Side chains at the interface of a nanobody and a plasmid stabilization system protein

The starting design is a 125-residue nanobody that sits mainly against the helices of its target, a plasmid stabilization system protein from Cyanophyceae, and also reaches a strand near the target's N-terminus. Every structure and binding effect described here is inferred by computation, not observed in an experiment.

Target sequence: MGTYSFSDAALADLETISVSLSEINPDLAIRFFEKVRDKCRQFAQFPNMGKNYSHIKTNLRGLIVENHIIFYFPRPDGIDIVRIINGYRDLESLNI

Starting nanobody: QVQLQESGGGLVQPGGSLRLSCAASGLLYLIADVGWFRQAPGKEREFVAMIDYRGGSTDYADSVKGRFTISRDNGKNTVYLQMDSLKPEDTAVYYCAADVNGKGPAELESGYSSWGQGTQVTVSS

Here is the predicted structure of the unmutated complex.
Amino acid sequence: MGTYSFSDAALADLETISVSLSEINPDLAIRFFEKVRDKCRQFAQFPNMGKNYSHIKTNLRGLIVENHIIFYFPRPDGIDIVRIINGYRDLESLNI
Amino acid sequence: QVQLQESGGGLVQPGGSLRLSCAASGLLYLIADVGWFRQAPGKEREFVAMIDYRGGSTDYADSVKGRFTISRDNGKNTVYLQMDSLKPEDTAVYYCAADVNGKGPAELESGYSSWGQGTQVTVSS
Repeated sequence: MGTYSFSDAALADLETISVSLSEINPDLAIRFFEKVRDKCRQFAQFPNMGKNYSHIKTNLRGLIVENHIIFYFPRPDGIDIVRIINGYRDLESLNI
Repeated sequence: QVQLQESGGGLVQPGGSLRLSCAASGLLYLIADVGWFRQAPGKEREFVAMIDYRGGSTDYADSVKGRFTISRDNGKNTVYLQMDSLKPEDTAVYYCAADVNGKGPAELESGYSSWGQGTQVTVSS
């Protein structure tokens, strides 16, 4: 069974997104978090399933939840999530 | 991070009831599986119960099945442990713990990354 982990930066990203969504509608934050956890669990079982982002950083992959990209590095037994970024940002300027 | 605070412990007679609360601070509670553990004097900390982040899946130690019920209220960021038919053997410090990273088996301490400070439950006549 695959596992996933969030870096400190990814946890901070999640908290920032959650604050923004909760200000609109608390149910939006709940639904977003549920989708994030479900997708992370799914991709932990198939770590190479995400889109290739190696042009940003070697071995980087991404998966999409709503309008955010969850950036991760695959492992043989799961994924390590490093950032969660709004997909409309300039991805080339990100510190990943 | 999920920060956890237990409450609701106290002194109760055998056969009595208590409800423990595990209040979470931090928005990551919404994706956390939560477990309860307990440690009696001179003993190792042991698994009591867990509830997954959606509230749809629970598990219990054999010693508490049928007497304890775990539940969660995501609107209040709180997990509850209803303890009925309490016995002297239930005397312990009770800890809640959270897992946001999907690591390890839910019945083992190593599967949890955040822990509360504990609340004392004493069952005695």

Numbering runs sequentially along each chain, without an antibody scheme. In the binder's CDR1, L27, L28, L30 and I31 cover a largely hydrophobic target surface that includes L11, L14, V19, I30 and F33, while D33 forms a salt bridge with target R37. From CDR2, Y53 and R54 engage target D38. From CDR3, N101 meets the target strand at S5 and F6. Each design is made from, and compared with, the best one so far, called the parent.

The first design combines L27→D and K103→N and is expected to be a weaker binder. In the parent, binder L27 rests against target S18, V19 and F33, while K103 only grazes the strand. The mutant cannot be placed reliably on the target. A carboxylate is costly to bury among hydrophobic groups, which may explain this, although neither mutation is tested alone.

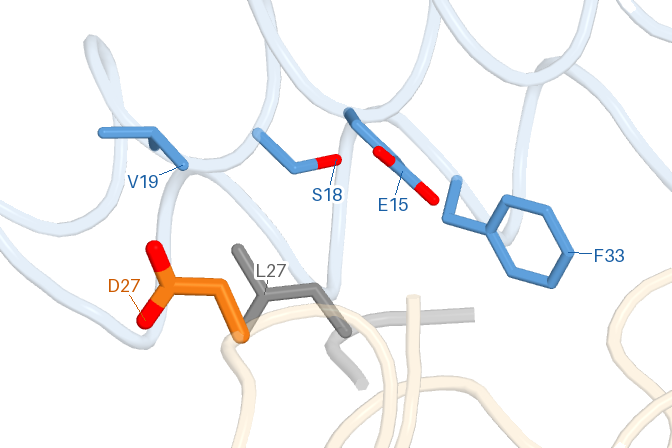
L27→D beside target E15, S18, V19 and F33, with the old side chain gray, the new one orange and target residues blue. In every panel, a dashed line is a polar contact in that particular model; some don't hold up in repeat predictions, and the text doesn't count them.

Making R54→N together with D99→Y is predicted to be harmful. Binder R54 forms a salt bridge with target D38, which the shorter, neutral asparagine cannot reproduce. Binder D99 has only marginal contact with target R37, but tyrosine removes its charge and adds bulk. With the mutant's position uncertain, either change could be responsible.

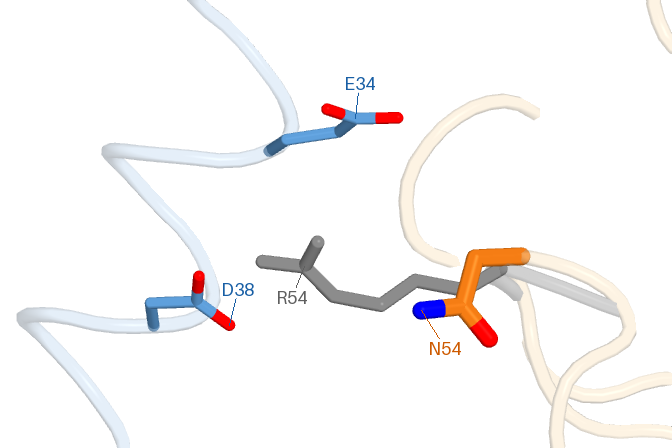
R54→N near target E34 and D38, with the variant laid onto the parent's pose.

V100→P, on its own, is predicted to be harmful. Binder V100 only brushes target Y4 and F6, yet the mutant has no dependable pose, so the contacts explain little. Proline restricts the backbone and lacks an amide hydrogen, and it may distort CDR3 just ahead of N101.

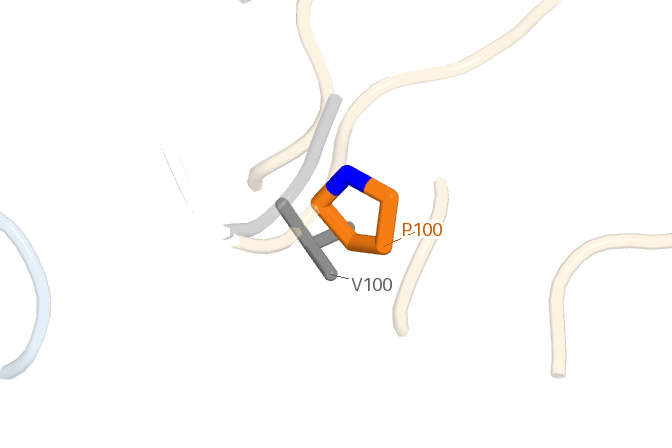
V100→P, with no target residue close enough to be drawn.

With L28→N and Y53→H, the design is expected to be a weaker binder. Binder L28 lies against target L11, L14 and E15, while Y53 leans on target E34 and R37 and hydrogen-bonds to D38. No clear binding mode remains. Asparagine is a polar partner for two leucines, and histidine has less reach than tyrosine, so both are plausible causes.

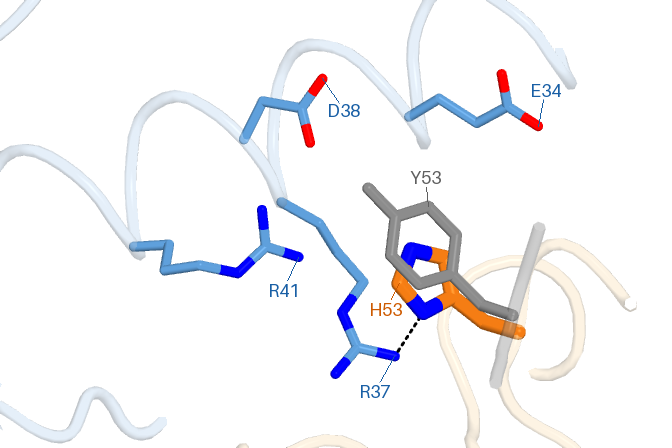
Y53→H among target E34, R37, D38 and R41.

At the same positions, L28→W and Y53→K are also predicted to be harmful, again leaving the pose unresolved. Tryptophan stays hydrophobic but may be too large beside target L11 and L14. Lysine could in principle pair with target E34 or D38, but it gives up the ring and brings positive charge toward target R37.

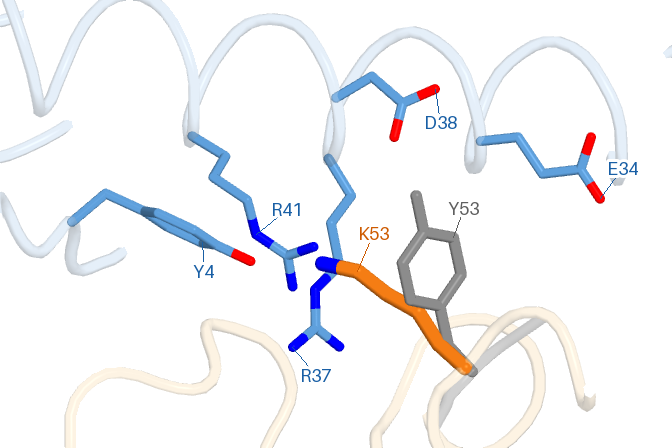
Y53→K near target Y4, E34, R37, D38 and R41, with the variant laid onto the parent's pose.

A design carrying D33→Y and N101→M is expected to be a weaker binder. Tyrosine cannot keep the salt bridge from binder D33 to target R37, and methionine lacks the amide with which N101 hydrogen-bonds to the backbone of target F6. The mutant finds no convincing placement, perhaps because two separate polar anchors go at once.

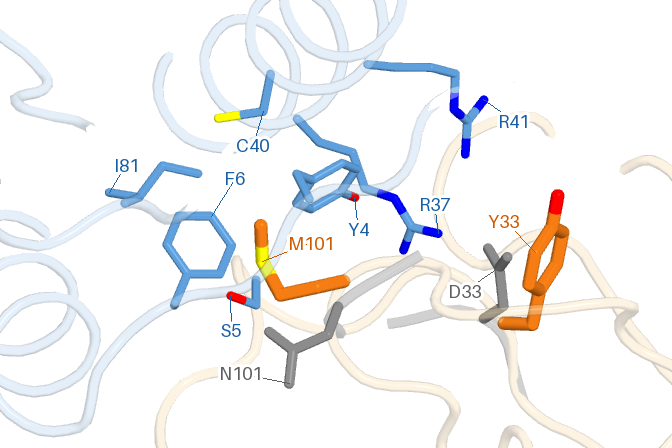
N101→M and D33→Y with target Y4, S5, F6, R37, C40, R41 and I81, the variant laid onto the parent's pose.

The single mutation N101→S is predicted to be harmful, and the pose again becomes uncertain. Here the effect belongs to one position. Serine is polar but shorter than asparagine, so it probably cannot both lie against target S5 and reach the F6 backbone. Hydrogen bonds depend on distance and direction as well as polarity.

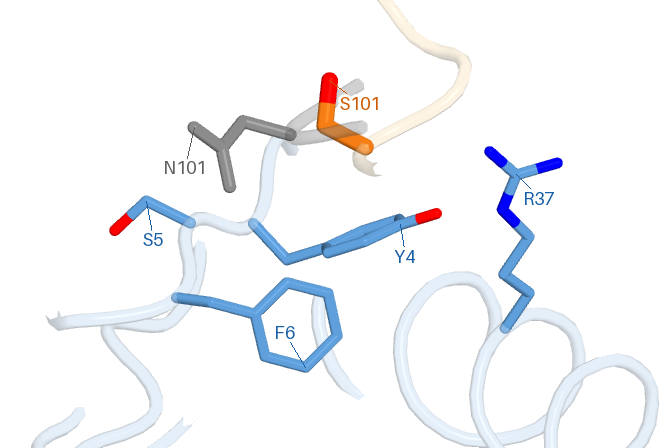
N101→S beside target Y4, S5, F6 and R37.

Next come D33→L and D99→N, which together are predicted to be harmful. Both remove negative charge from the binder near target R37, where D33 makes a salt bridge and D99 a glancing contact. No trustworthy pose emerges. The replacements are similar in size to aspartate, so lost charge is a reasonable inference, though the two positions are not separated.

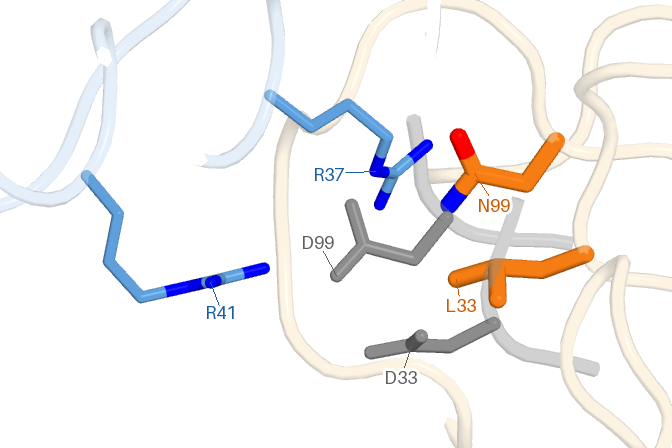
D33→L and D99→N near target R37 and R41.

The pair L27→G and A32→L is predicted to be harmless, with no clear gain, so the parent stays. The pose shifts. Binder G27 gives up leucine's packing but hydrogen-bonds through its backbone to target E15, and L32 makes no lasting contact.

Elsewhere, binder Y53 moves its hydrogen bond from target D38 to E34, V100 meets target L11, and N101 gains a backbone hydrogen bond to target Y4. Binder L30 leaves target F33, and the salt bridge from binder D33 to target R37 breaks. These exchanges appear to balance, which shows that neither L27 nor that bridge is indispensable in every pose.

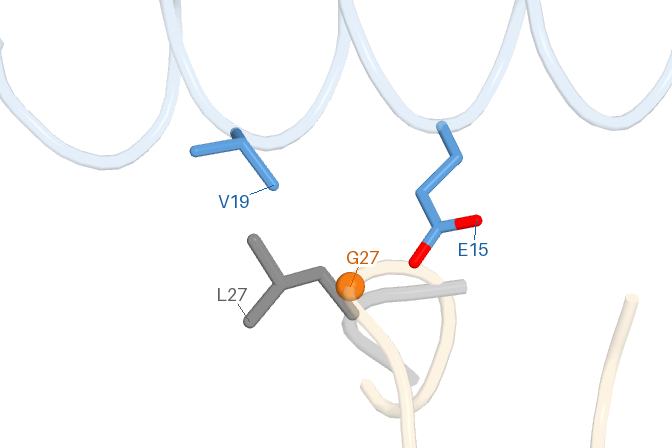
L27→G near target E15 and V19, with the old binder laid onto the new pose.

Introducing D33→Y with N101→R gives what is expected to be a weaker binder, with no well-defined pose. The salt bridge to target R37 is again removed, and a long, positive side chain replaces the asparagine that reaches the target F6 backbone. As with methionine and serine, a poor fit at binder position 101 is a likely contributor.

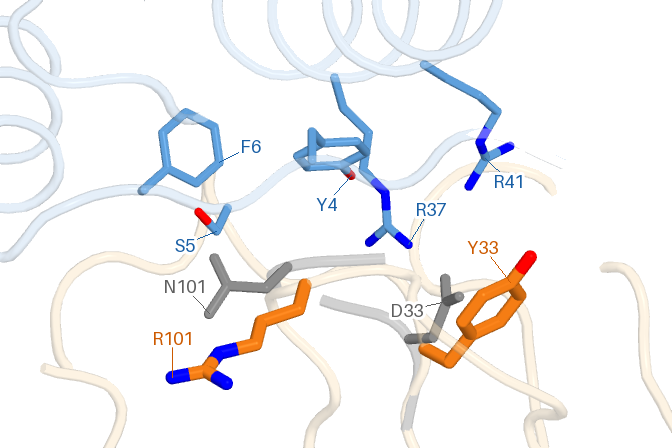
N101→R and D33→Y with target Y4, S5, F6, R37 and R41, the variant laid onto the parent's pose.

A32→P is predicted to be very helpful, and this design becomes the parent. Like alanine, the proline hardly contacts target R37, but the pose shifts around it. Binder Y29 now lies against target S22, P26 and A29, while binder L27 leaves target S18 and L28 leaves target L11 and L14. The benefit is probably indirect: proline may hold CDR1 in a shape that presents the Y29 ring to the target.

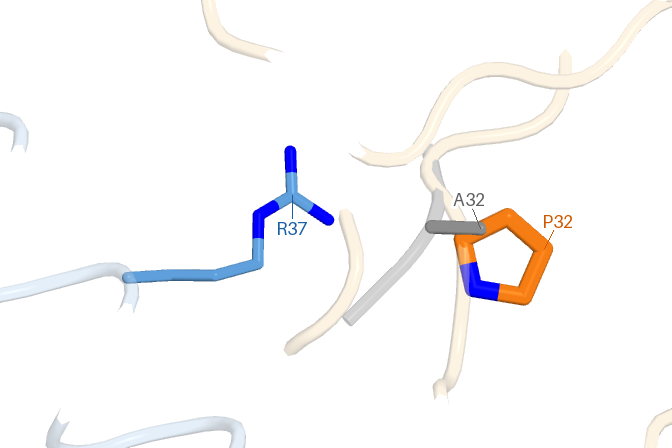
A32→P beside target R37.

Adding G104→Y and A106→R is predicted to be helpful, and both are carried forward. Binder G104 only skims target T3, whereas tyrosine reaches target M1. Binder A106 has no persistent contact, and arginine there comes close to target R37, normally an unfavorable pairing. Meanwhile, a similar like-charge approach between binder R54 and target R41 disappears. The new packing and that relief may outweigh the cost, but neither mutation can be credited separately.

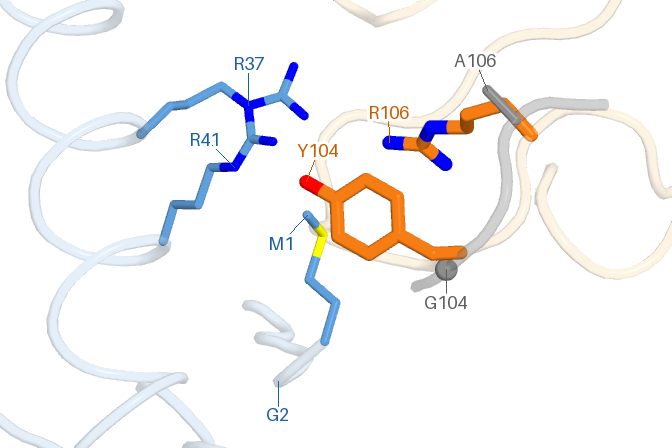
G104→Y and A106→R with target M1, G2, R37 and R41.

With Y29→T and V100→M, the design is expected to be a much weaker binder. Binder Y29 spans target S18, S22, P26 and A29. Threonine hydrogen-bonds to S18 and touches A29 and F33, but no longer reaches S22 or P26. Binder V100 by now contacts target F33 and makes a backbone hydrogen bond to R37, and methionine trades these for target L11. Binder Y53 also loses its packing against target E34, and N101 its backbone bond to target R37. The new contacts seem a poor exchange for the old.

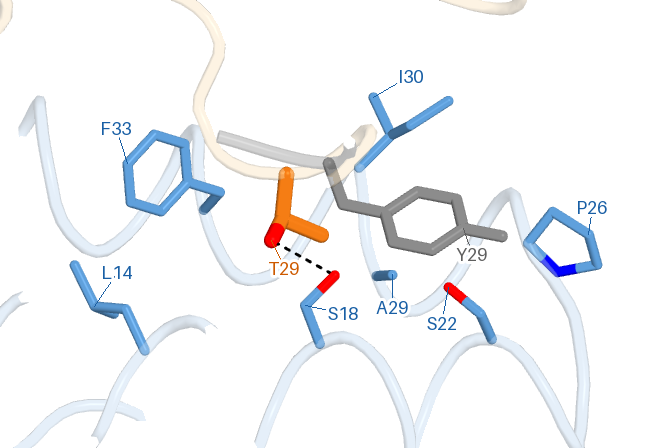
Y29→T among target L14, S18, S22, P26, A29, I30 and F33.

The combination of L30→S and Y53→W is predicted to be very harmful, leaving no reliable pose. Binder L30 sits against target L14 and F33, a hydrophobic patch that serine covers poorly. Tryptophan keeps an aromatic ring at position 53, but is bulkier and lacks the hydroxyl that tyrosine offers target D38. Either could account for the loss.

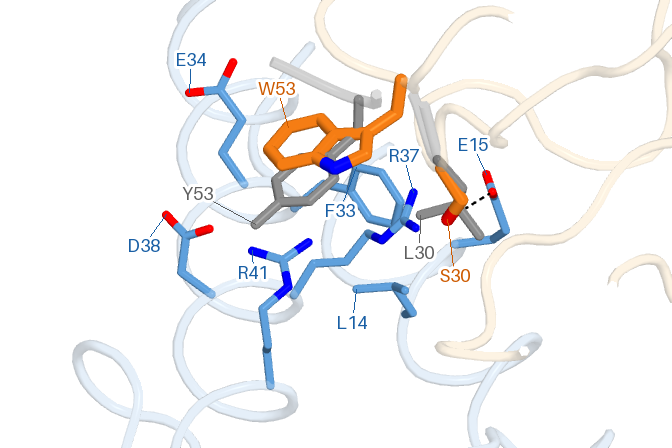
Y53→W and L30→S with target L14, E15, F33, E34, R37, D38 and R41.

Y53→L alone is expected to give a much weaker binder, and its placement is uncertain. Leucine has neither a flat ring to lay along target E34 and R37 nor a hydroxyl for D38. This design isolates the position, and it agrees with those carrying histidine, lysine and tryptophan: the site seems to need tyrosine's combination of shape and hydrogen bonding.

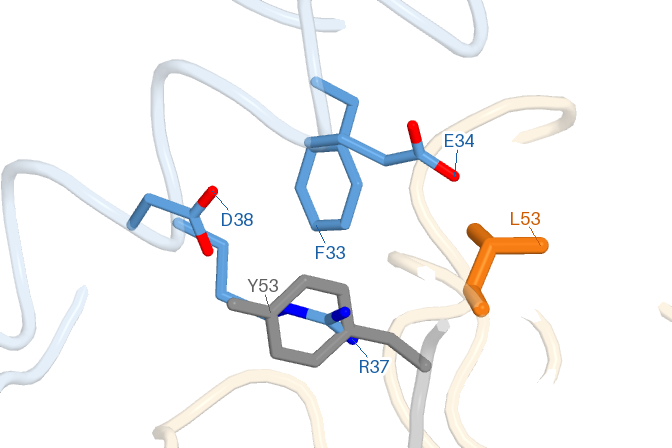
Y53→L near target F33, E34, R37 and D38.

Together, G102→F and Y104→L are predicted to be very harmful. In the parent, binder G102 makes a backbone-to-backbone hydrogen bond with target Y4, and Y104 touches target M1. The mutant has no settled pose. A rigid, nonpolar ring may fit badly near target R37 and R41, although the change at position 104 could also contribute.

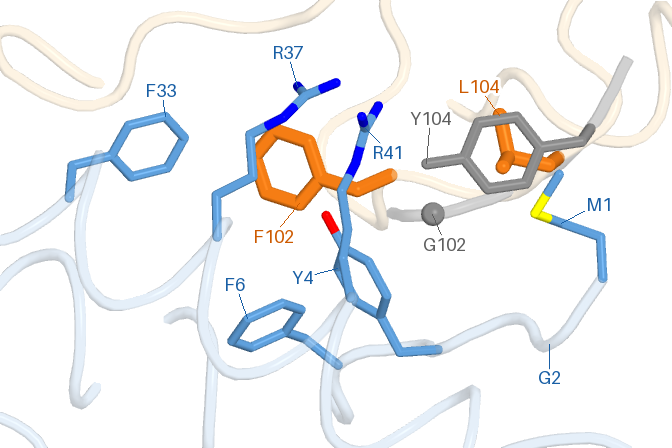
G102→F and Y104→L with target M1, G2, Y4, F6, F33, R37 and R41.

The design with G102→N and R106→S is expected to be a weaker binder. Binder N102 keeps the backbone bond to target Y4 and adds packing against it, while S106 removes the like-charge approach to target R37. Both look favorable, but binder N101 loses its backbone bond to target R37, and Y104 leaves target M1. These losses may matter, though the contacts give no firm explanation.

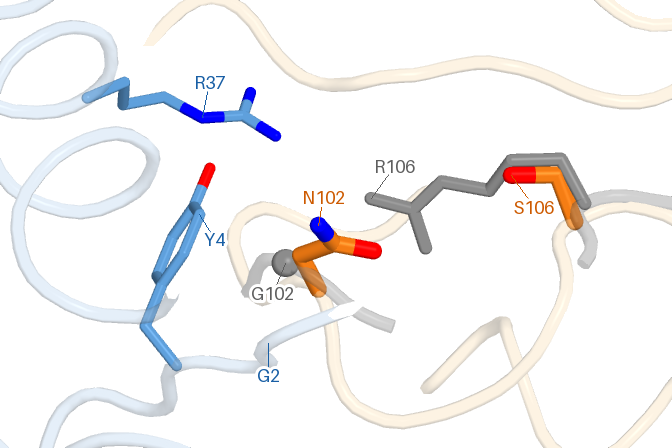
G102→N and R106→S with target G2, Y4 and R37.

G102→E with E107→R is predicted to be helpful, and both are kept. Binder E102 preserves the backbone bond to target Y4, adds a further hydrogen bond and packing there, and forms salt bridges with target R37 and R41. Binder V100 gains contact with target F6, while position 107 has no consistent contact before or after. Binder N101 and Y104 lose the same contacts as in the asparagine design, which suggests that glutamate's charge and reach make the difference. The partner mutations differ, however, so this remains an inference.

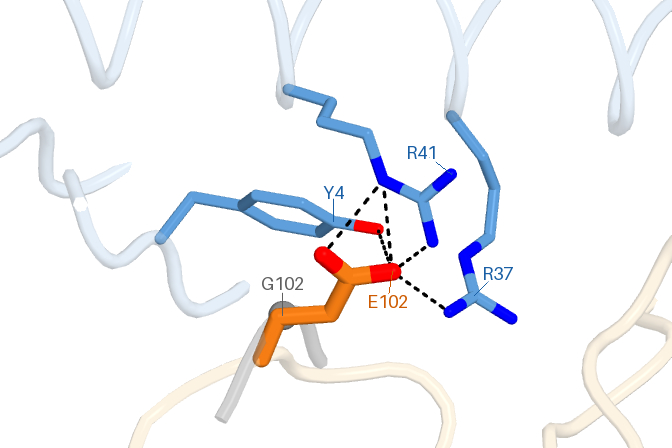
G102→E with target Y4, R37 and R41.

This design is the best overall. It carries A32→P, G102→E, G104→Y, A106→R and E107→R, has a confidently modelled interface, and is expected to be a much stronger binder than the starting nanobody.

Final nanobody: QVQLQESGGGLVQPGGSLRLSCAASGLLYLIPDVGWFRQAPGKEREFVAMIDYRGGSTDYADSVKGRFTISRDNGKNTVYLQMDSLKPEDTAVYYCAADVNEKYPRRLESGYSSWGQGTQVTVSS

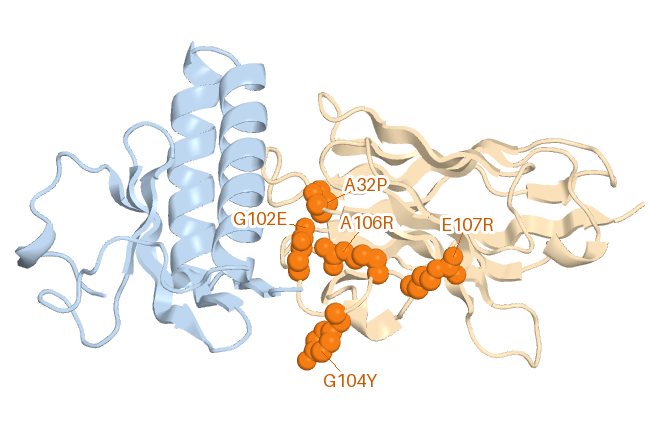
The whole final complex, with the target pale blue, the binder pale orange and side chains that differ from the start as orange spheres.

On the target's helices, the predictions favor hydrophobic cover from CDR1: binder Y29 across target S18, S22, P26 and A29, L30 against L14 and F33, and I31 against I30, with P32 probably shaping the loop. On the charged patch, they favor acidic binder D33 and E102 facing target R37, with E102 also reaching R41, and basic R54 facing target E34 and D38. Binder Y53 lies across this patch and hydrogen-bonds to D38. At the strand, they favor binder V100 against target F6 and F33, N101 bonded to the F6 backbone, and a backbone bond from position 102 to target Y4.

The predictions argue most directly against replacing binder Y53, shortening N101 or putting proline at position 100. Less certainly, because those mutations come in pairs, they argue against shrinking Y29, making the CDR1 leucines polar, placing a bulky nonpolar ring at position 102, or removing the charges that complement target R37 and D38.